# Minibinder design against an Alicyclobacillus pyridoxamine 5'-phosphate oxidase family protein

The target was a pyridoxamine 5'-phosphate oxidase family protein from Alicyclobacillus.

Target sequence: MFGNLRELPDSLLTFFSGDDLSQKQHDAMMLLTVTDDLWPHAAMVSVGEVVAVDSTHMRLAMWPSTSTTHNLEQRGQATLVLVHDAKAYYIRLRVEPLASNPNARHNLRRFAATIEGIREDVAKYADLTSGIRIELKDPASVLARWQDTIEDTLEG

Starting minibinder: QSLFERPGTTRALVRYGWELVAEAILEEFGATEVVLRTLIRQKPAFNYQLRQRKSALREAGELSDESFLRAVEELGARVRAAVEAARRAQ

Computed backbone of the complex, before any changes:
């Protein structure tokens, strides 16, 4: 059975708030898409590129001219995979491209995402201790760009 | 009354408008579990709608510190109403 939740739980609403990016800088997630020839494609994304609009809607900011952006434009479907608060989450998204933000500070493609369903999973014989962990090489620069990206993504 | 009197009030309200609304609600209703949970659920929509209000005001040529502060107050009133309703339902 897929999807025991229809809305983001409180912990994920806080995680995807677009705020407190410094506290969230060490987490990366996978955004899964499907290629034209039907291979699963994984890209890593962070809290600067994914933000909640409400408990059933999110927005994505993706670099142009990547396979992930192409797959999103062609198929309009993605699965966001993360570990948070000792649980695995698989968030199915239906996405649509958004118009360019004329005030954007960075050249990113924006997508509006509707949550189709969320699978919340825990292992019966192991505790989830973390998902993908990262260390930013230049945290100040990246966090500043993420703050700009969140603002540009939510505007309009 | 203006929450800020410095240049860049609109920019400050985009960044800190939620904190102003949340602080006022916590002062009025207290930091109980139901109030805090409701604020968590209201925050994403507040931040999203505030940015849509800014865009709409800019497109209409009506964006000013005063008009944007009014938008913050209107959206804050919606959050306050949601908190009040959640308190009554417990």
């Amino acid at each position: 059975m897929f999807g025991n939740l229809r809305e983001l739980p409180d912990s994920l609403l806080t995680f995807f708030s677009g705020d407190d990016l410094s506290q969230k800088q060490h987490d990366a997630m996978m955004l899964l898409t499907v290629t034209d020839d039907l291979w699963p494609h994984a890209a890593m994304v962070s809290v600067g590129e994914v933000v909640a609009v409400d408990s059933t809607h999110m927005r994505l900011a993706m670099w142009p001219s990547t396979s992930t952006t192409h797959n999103l434009e062609q198929r309009g479907q993605a699965t966001l995979v993360l570990v948070h608060d000792a649980k695995a989450y698989y968030i199915r998204l239906r996405v649509e491209p958004l118009a360019s933000n004329p005030n954007a500070r960075h050249n990113l493609r924006r997508f509006a995402a509707t949550i189709e369903g969320i699978r919340e999973d825990v292992a019966k014989y192991a505790d989830l201790t973390s998902g993908i962990r990262i260390e930013l090489k230049d945290p100040a620069s990246v966090l500043a760009r993420w703050q700009d990206t969140i603002e540009d993504t939510l505007e309009g | 009354q203006s929450l800020f009197e410095r240049p860049g009030t609109t920019r400050a309200l985009v960044r800190y408008g939620w904190e102003l609304v949340a602080e006022a609600i916590l002062e009025e209703f207290g930091a109980t579990e139901v109030v805090l949970r409701t604020l968590i659920r209201q925050k994403p929509a507040f931040n999203y709608q505030l940015r849509q209000r800014k865009s709409a005001l800019r497109e209409a040529g009506e964006l000013s510190d005063e008009s944007f502060l009014r938008a913050v107050e209107e959206l804050g009133a919606r959050v306050r109403a949601a908190v009040e309703a959640a308190r009554r339902a417990q």

All structures and effects on binding described here came from a prediction model, so they are presumably reasonable guesses, but none was measured.

Round 1. The swap V14A shortened a valine in the binder's second helix that had no steady contact with the target. Predicted affinity was essentially unchanged, and the starting design remained the incumbent. The alanine only grazed target E151. Neither side chain did much at the interface, which probably explains why trimming the valine mattered so little.

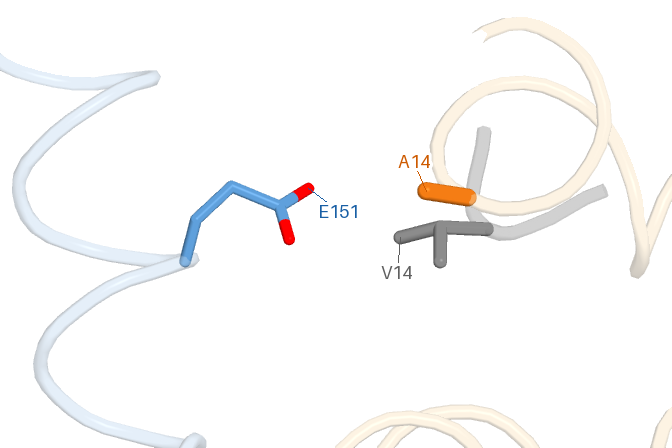
Close-up of V14A near target E151, with the old side chain in gray, the new one in orange and the target's residues in blue. The close-ups each come from a single predicted structure, whose polar contacts are dashed; the text goes by what most predictions agree on, which may be fewer bonds.

Round 2. Y48K put lysine in place of a tyrosine in the binder's third helix, which lay against target V53 and R59 and formed a hydrogen bond with R59. The variant was predicted to bind far worse and was dropped. The model could no longer place it on the target with confidence. A flexible lysine probably could not replace the flat ring over these two strand residues, and its positive charge would have been a poor neighbour for the arginine.

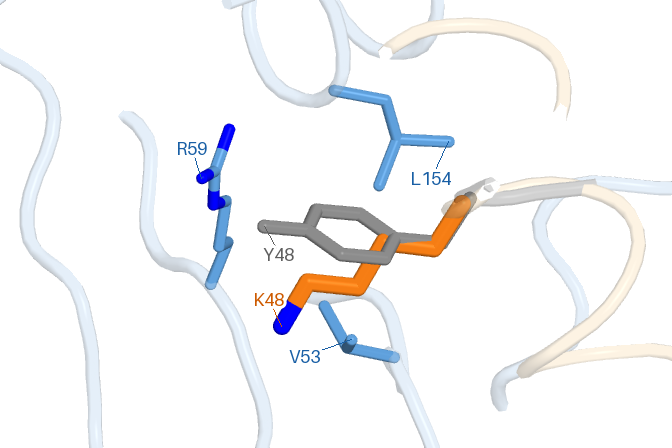
Y48K with target V53, R59 and L154, the variant laid onto the earlier design's pose.

Round 3. P7Y replaced a proline in the binder's first helix that made no consistent contact with the target. Predicted affinity increased, and the variant became the incumbent. The tyrosine had no steady partner on the target either, although binder R41 now rested against target L13. The contacts at position 7 did not explain the gain. Proline lacks the backbone NH that helices use for hydrogen bonding, so removing it may have helped indirectly, through the binder's own fold.

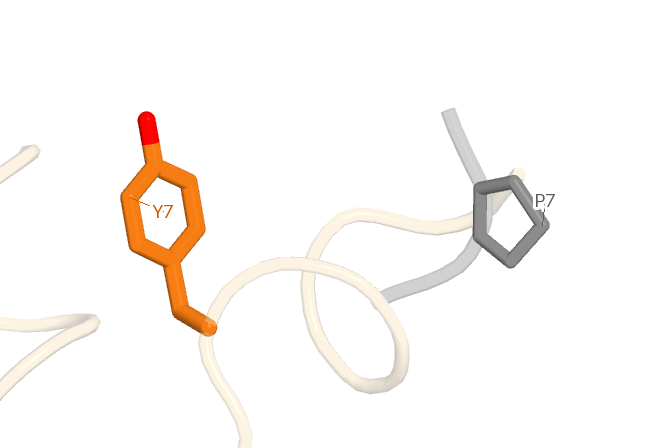
P7Y, with the old binder laid onto the new pose and no target residue close enough to be drawn.

Round 4. A45G removed the methyl group from an alanine in the binder's third helix, whose backbone was hydrogen-bonded to the backbone of target V53. This swap was expected to hurt binding, so the alanine stayed. Glycine preserved the hydrogen bond, and binder K43 gained contact with target D19, but binder R41 lost a salt bridge to target E7. Glycine makes a backbone more flexible and suits helices much less than alanine does, so it may have loosened this stretch of the binder.

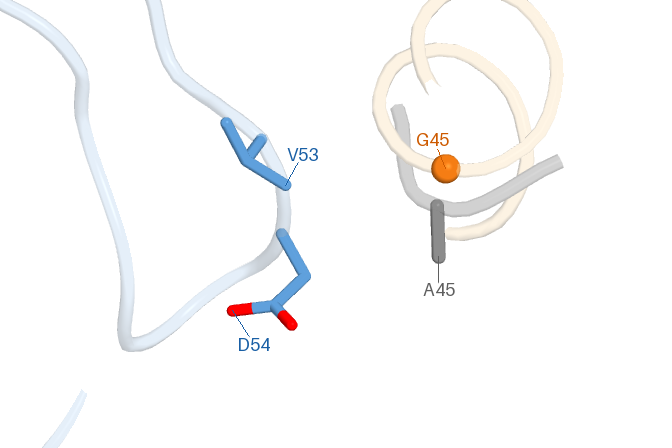
A45G shown with target V53 and D54.

Round 5. P44V exchanged a proline in the binder's third helix, which in the incumbent touched only target V53, for valine. The swap was predicted to improve binding greatly, and it joined P7Y in the new incumbent. Valine reached target L13, S17, A52 and V53, a mostly nonpolar patch where a helix, a loop and a strand come together. Binder A45 now lay against target D54 and gave up its backbone hydrogen bond to V53, while binder R41 lost its contact with L13. The branched, hydrophobic side chain probably filled the patch more completely than the proline ring had, enough to outweigh those losses.

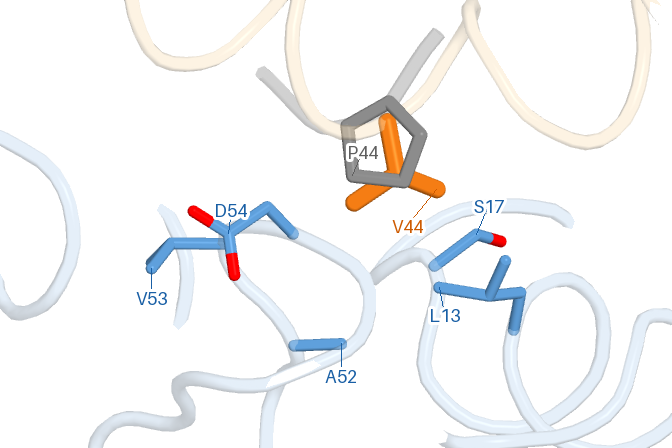
P44V among target L13, S17, A52, V53 and D54.

Round 6. A45D placed an aspartate at binder position 45, where the alanine now sat against target D54. Predicted affinity decreased, and the swap was not kept. The aspartate still touched D54, which brought two negative charges close together. Repulsion was a likely contributor, although the larger side chain and aspartate's weaker preference for helices may also have played a part.

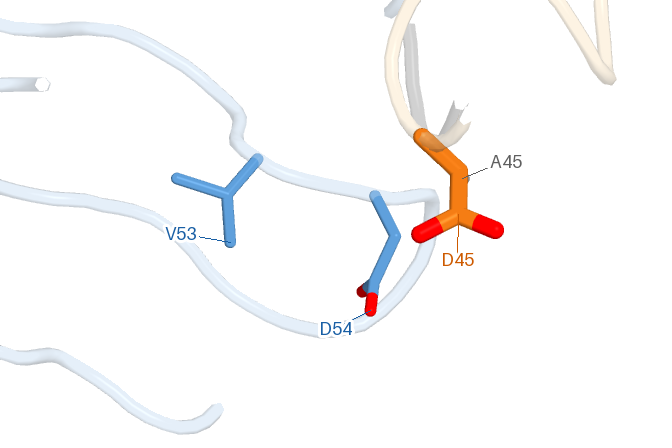
A45D beside target V53 and D54.

Round 7. I40Y introduced tyrosine in the binder's third helix, at an isoleucine that leaned on D10 in a target helix. Binding was predicted to be much weaker, and the incumbent stood. No reliable bound arrangement emerged, so the tyrosine's contacts could not be read. One possible reason is that a long, rigid ring did not fit where the compact isoleucine had met the target's surface.

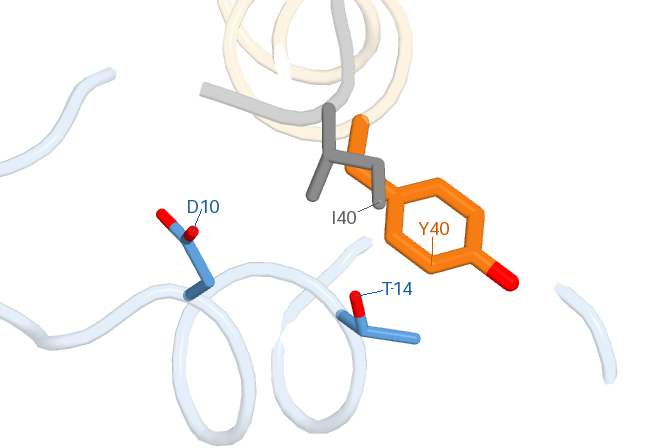
I40Y next to target D10 and T14.

Round 8. I40H tried histidine in place of the same isoleucine and its contact with target D10. This variant was also predicted to bind far worse and was discarded. Its position on the target was again uncertain. Histidine is smaller than tyrosine and can in principle form a hydrogen bond with aspartate, but that possibility brought no rescue. Taken together, the two swaps suggested that the site suited a branched aliphatic side chain better than a flat ring with polar atoms.

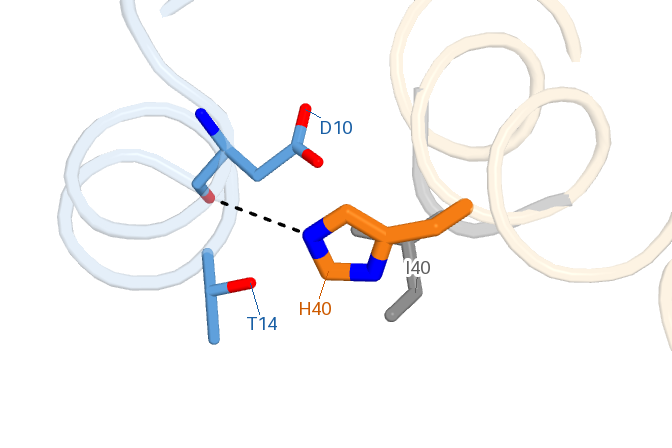
I40H next to target D10 and T14.

Round 9. A45F put a phenylalanine where the binder's alanine touched target D54. Predicted affinity fell sharply, and alanine was retained. The ring kept the contact with D54, but neighbouring binder V44 lost touch with target S17. A bulky hydrophobic group is a poor partner for a carboxylate, and here it may also have nudged the valine partly out of its patch.

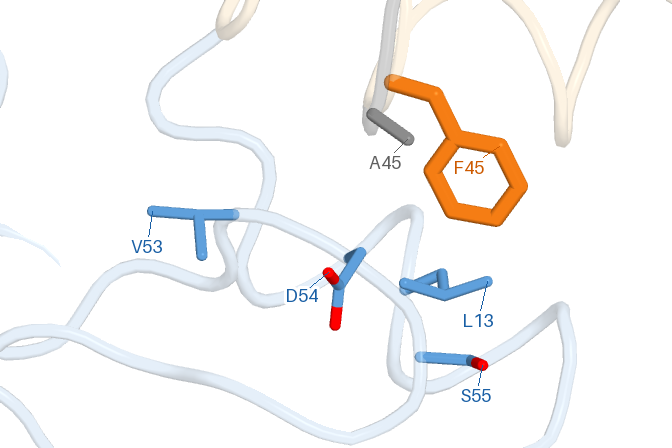
A45F with target L13, V53, D54 and S55.

Round 10. Y48I substituted isoleucine for the binder tyrosine that covered target V53 and R59 and was hydrogen-bonded to the latter. The swap was predicted to impair binding severely and was set aside. The model found no convincing way to dock the variant. Since an uncharged replacement fared badly too, lysine's charge was unlikely to be the whole story in round 2. Both swaps removed the aromatic ring and the hydroxyl, and these rounds could not tell which of the two mattered more.

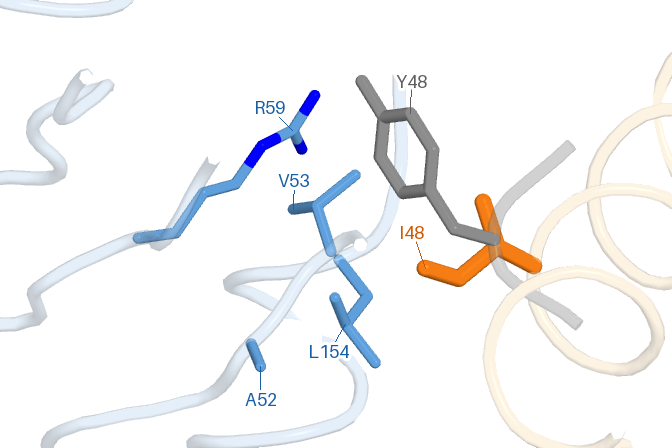
Y48I with target A52, V53, R59 and L154.

Round 11. R11E reversed the charge of an arginine in the binder's second helix that lay along Q147 and E151 in a target helix. The variant was predicted to bind worse, so the arginine remained. Glutamate made no lasting contact with the target, and the interface shifted elsewhere. Binder K43 met target D19, binder N47 formed a hydrogen bond with D19, and binder V44 touched target D54. Meanwhile binder R41 no longer lay against target D10, nor binder A45 against D54. A shorter, negative side chain was probably ill suited to the acidic E151, and the contacts gained elsewhere did not appear to compensate.

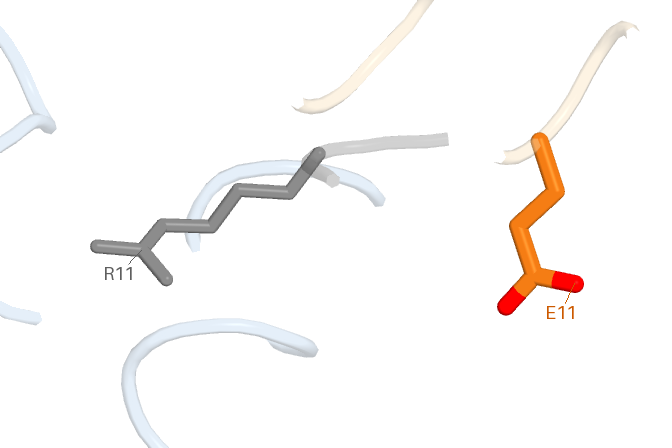
R11E, with the old binder laid onto the new pose and no target residue near enough to be drawn.

Round 12. V44T replaced one methyl of the binder's valine with a hydroxyl, at the position touching target L13, S17, A52 and V53. The change was expected to hurt binding and was not carried forward. Threonine held on to L13, A52 and V53 but lost S17, even though that residue has a hydroxyl of its own. Valine and threonine are close in shape, so the likely cost was placing a polar group in a largely hydrophobic patch.

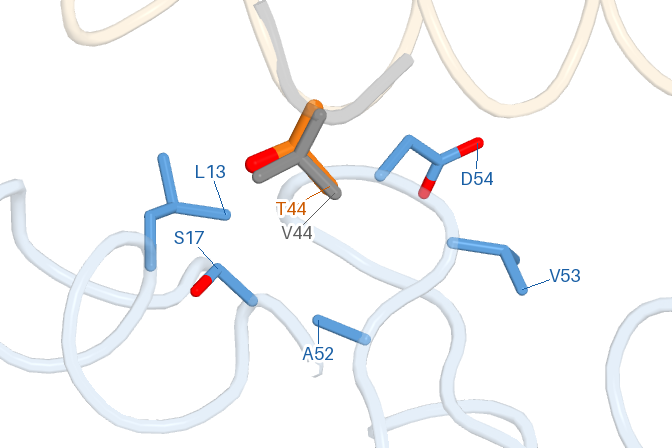
V44T among target L13, S17, A52, V53 and D54.

Round 13. V44F set a phenylalanine in place of the same valine, between target L13, S17, A52 and V53. Predicted affinity dropped steeply, and valine was kept. The modelled complex was too uncertain to assign contacts. Hydrophobicity alone was evidently not enough, and the ring was probably too large for the space. With proline and threonine also behind valine, the position seemed to need a match in both shape and polarity.

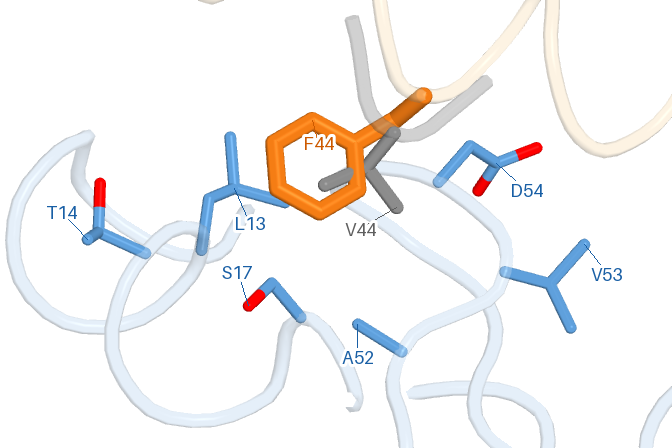
V44F with target L13, T14, S17, A52, V53 and D54.

Round 14. Q52S shortened a glutamine in the binder's third helix that formed a hydrogen bond with the backbone of target L154 and rested on target G156, at the end of the chain. The variant was predicted to bind much worse, leaving the incumbent in place. It had no well-defined position on the target. Serine can also form hydrogen bonds, but it was probably too short to reach the backbone that the glutamine's amide had engaged.

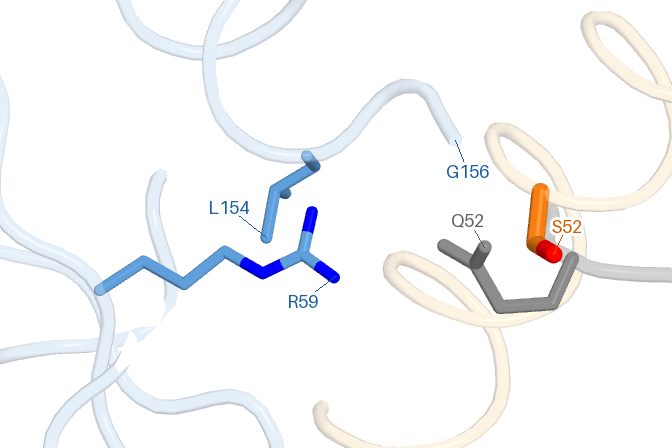
Q52S with target R59, L154 and G156.

Round 15. R51V put valine in place of an arginine in the binder's third helix, which formed a salt bridge with target E151 and lay against target L154. A large decrease in affinity was predicted, and the swap was dropped. The model could not settle on a trustworthy complex. Arginine offers both a charged tip for a glutamate and a long aliphatic stem for a leucine. Valine has neither the charge nor the reach, so it probably gave up both interactions.

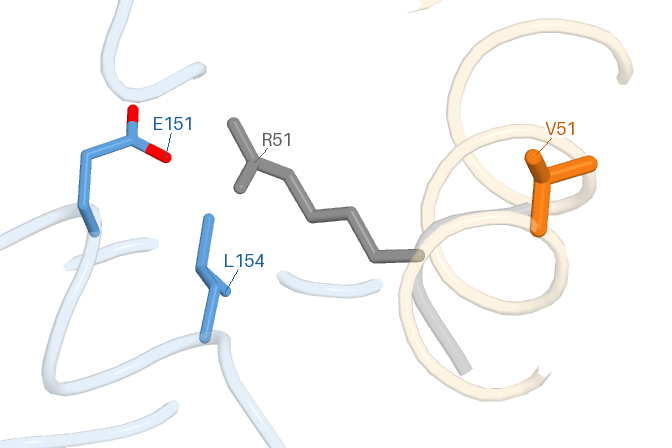
R51V with target E151 and L154, the variant laid onto the earlier design's pose.

Round 16. A45M placed a long, flexible methionine at the binder alanine facing target D54. It was predicted to impair binding, and the incumbent was unchanged. Methionine touched D54 as alanine had, with no new partner to show for its extra length. The contacts alone did not account for the loss. Aspartate, methionine and especially phenylalanine had all fared worse than alanine, which suggested limited room, while the earlier glycine result argued against removing the side chain altogether.

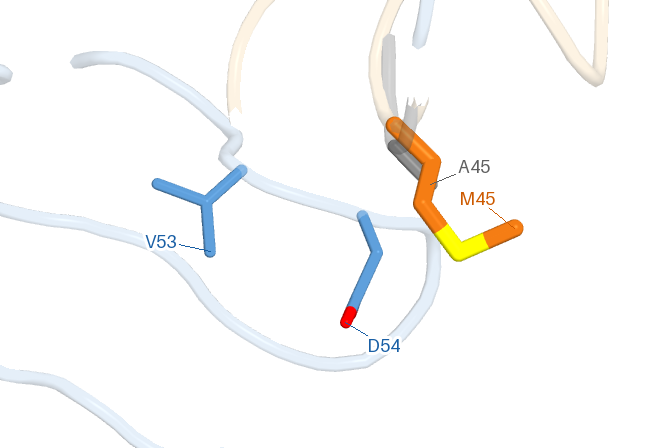
A45M beside target V53 and D54.

The best design overall was the one from round 5, carrying P7Y/P44V. It was predicted to bind far better than the starting design, and its interface was modelled with confidence.

Final sequence: QSLFERYGTTRALVRYGWELVAEAILEEFGATEVVLRTLIRQKVAFNYQLRQRKSALREAGELSDESFLRAVEELGARVRAAVEAARRAQ

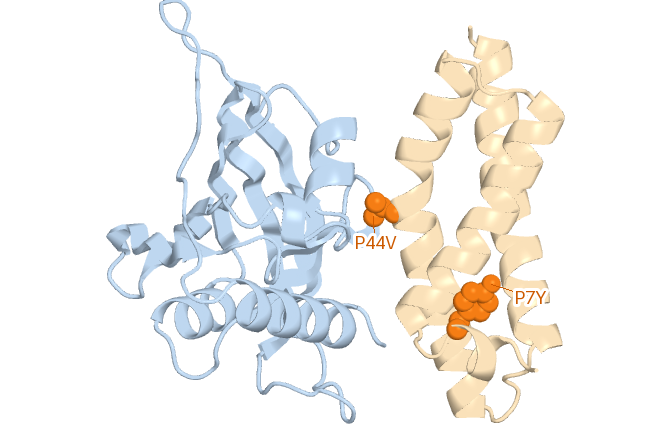
The whole final complex, with the target in pale blue, the binder in pale orange and the side chains that differ from the start as orange spheres.

For this target, the predictions favored an interface carried mainly by the binder's third helix. Position 44 called for a compact, branched, hydrophobic side chain, with valine fitting target L13, S17, A52 and V53. Position 45 did best as alanine against target D54, position 40 as isoleucine against target D10, and position 48 as tyrosine over target V53 and R59.

Around these, the predictions favored long polar side chains. Binder R51 paired with target E151 and lay on L154, binder Q52 reached the backbone of target L154, and R11 from the binder's second helix met target Q147 and E151. Binder R41 formed a salt bridge with target D10, though it was never swapped. Away from the interface, tyrosine was preferred to proline at binder position 7 for reasons that remained unclear, and valine and alanine were about equal at position 14.

The changes to avoid, according to the predictions, were aromatic rings at binder positions 40, 44 and 45, proline or a polar group at 44, and glycine or a longer side chain at 45. The same went for negative charges facing target D54 or E151, loss of the tyrosine at binder position 48, and short side chains at 51 and 52.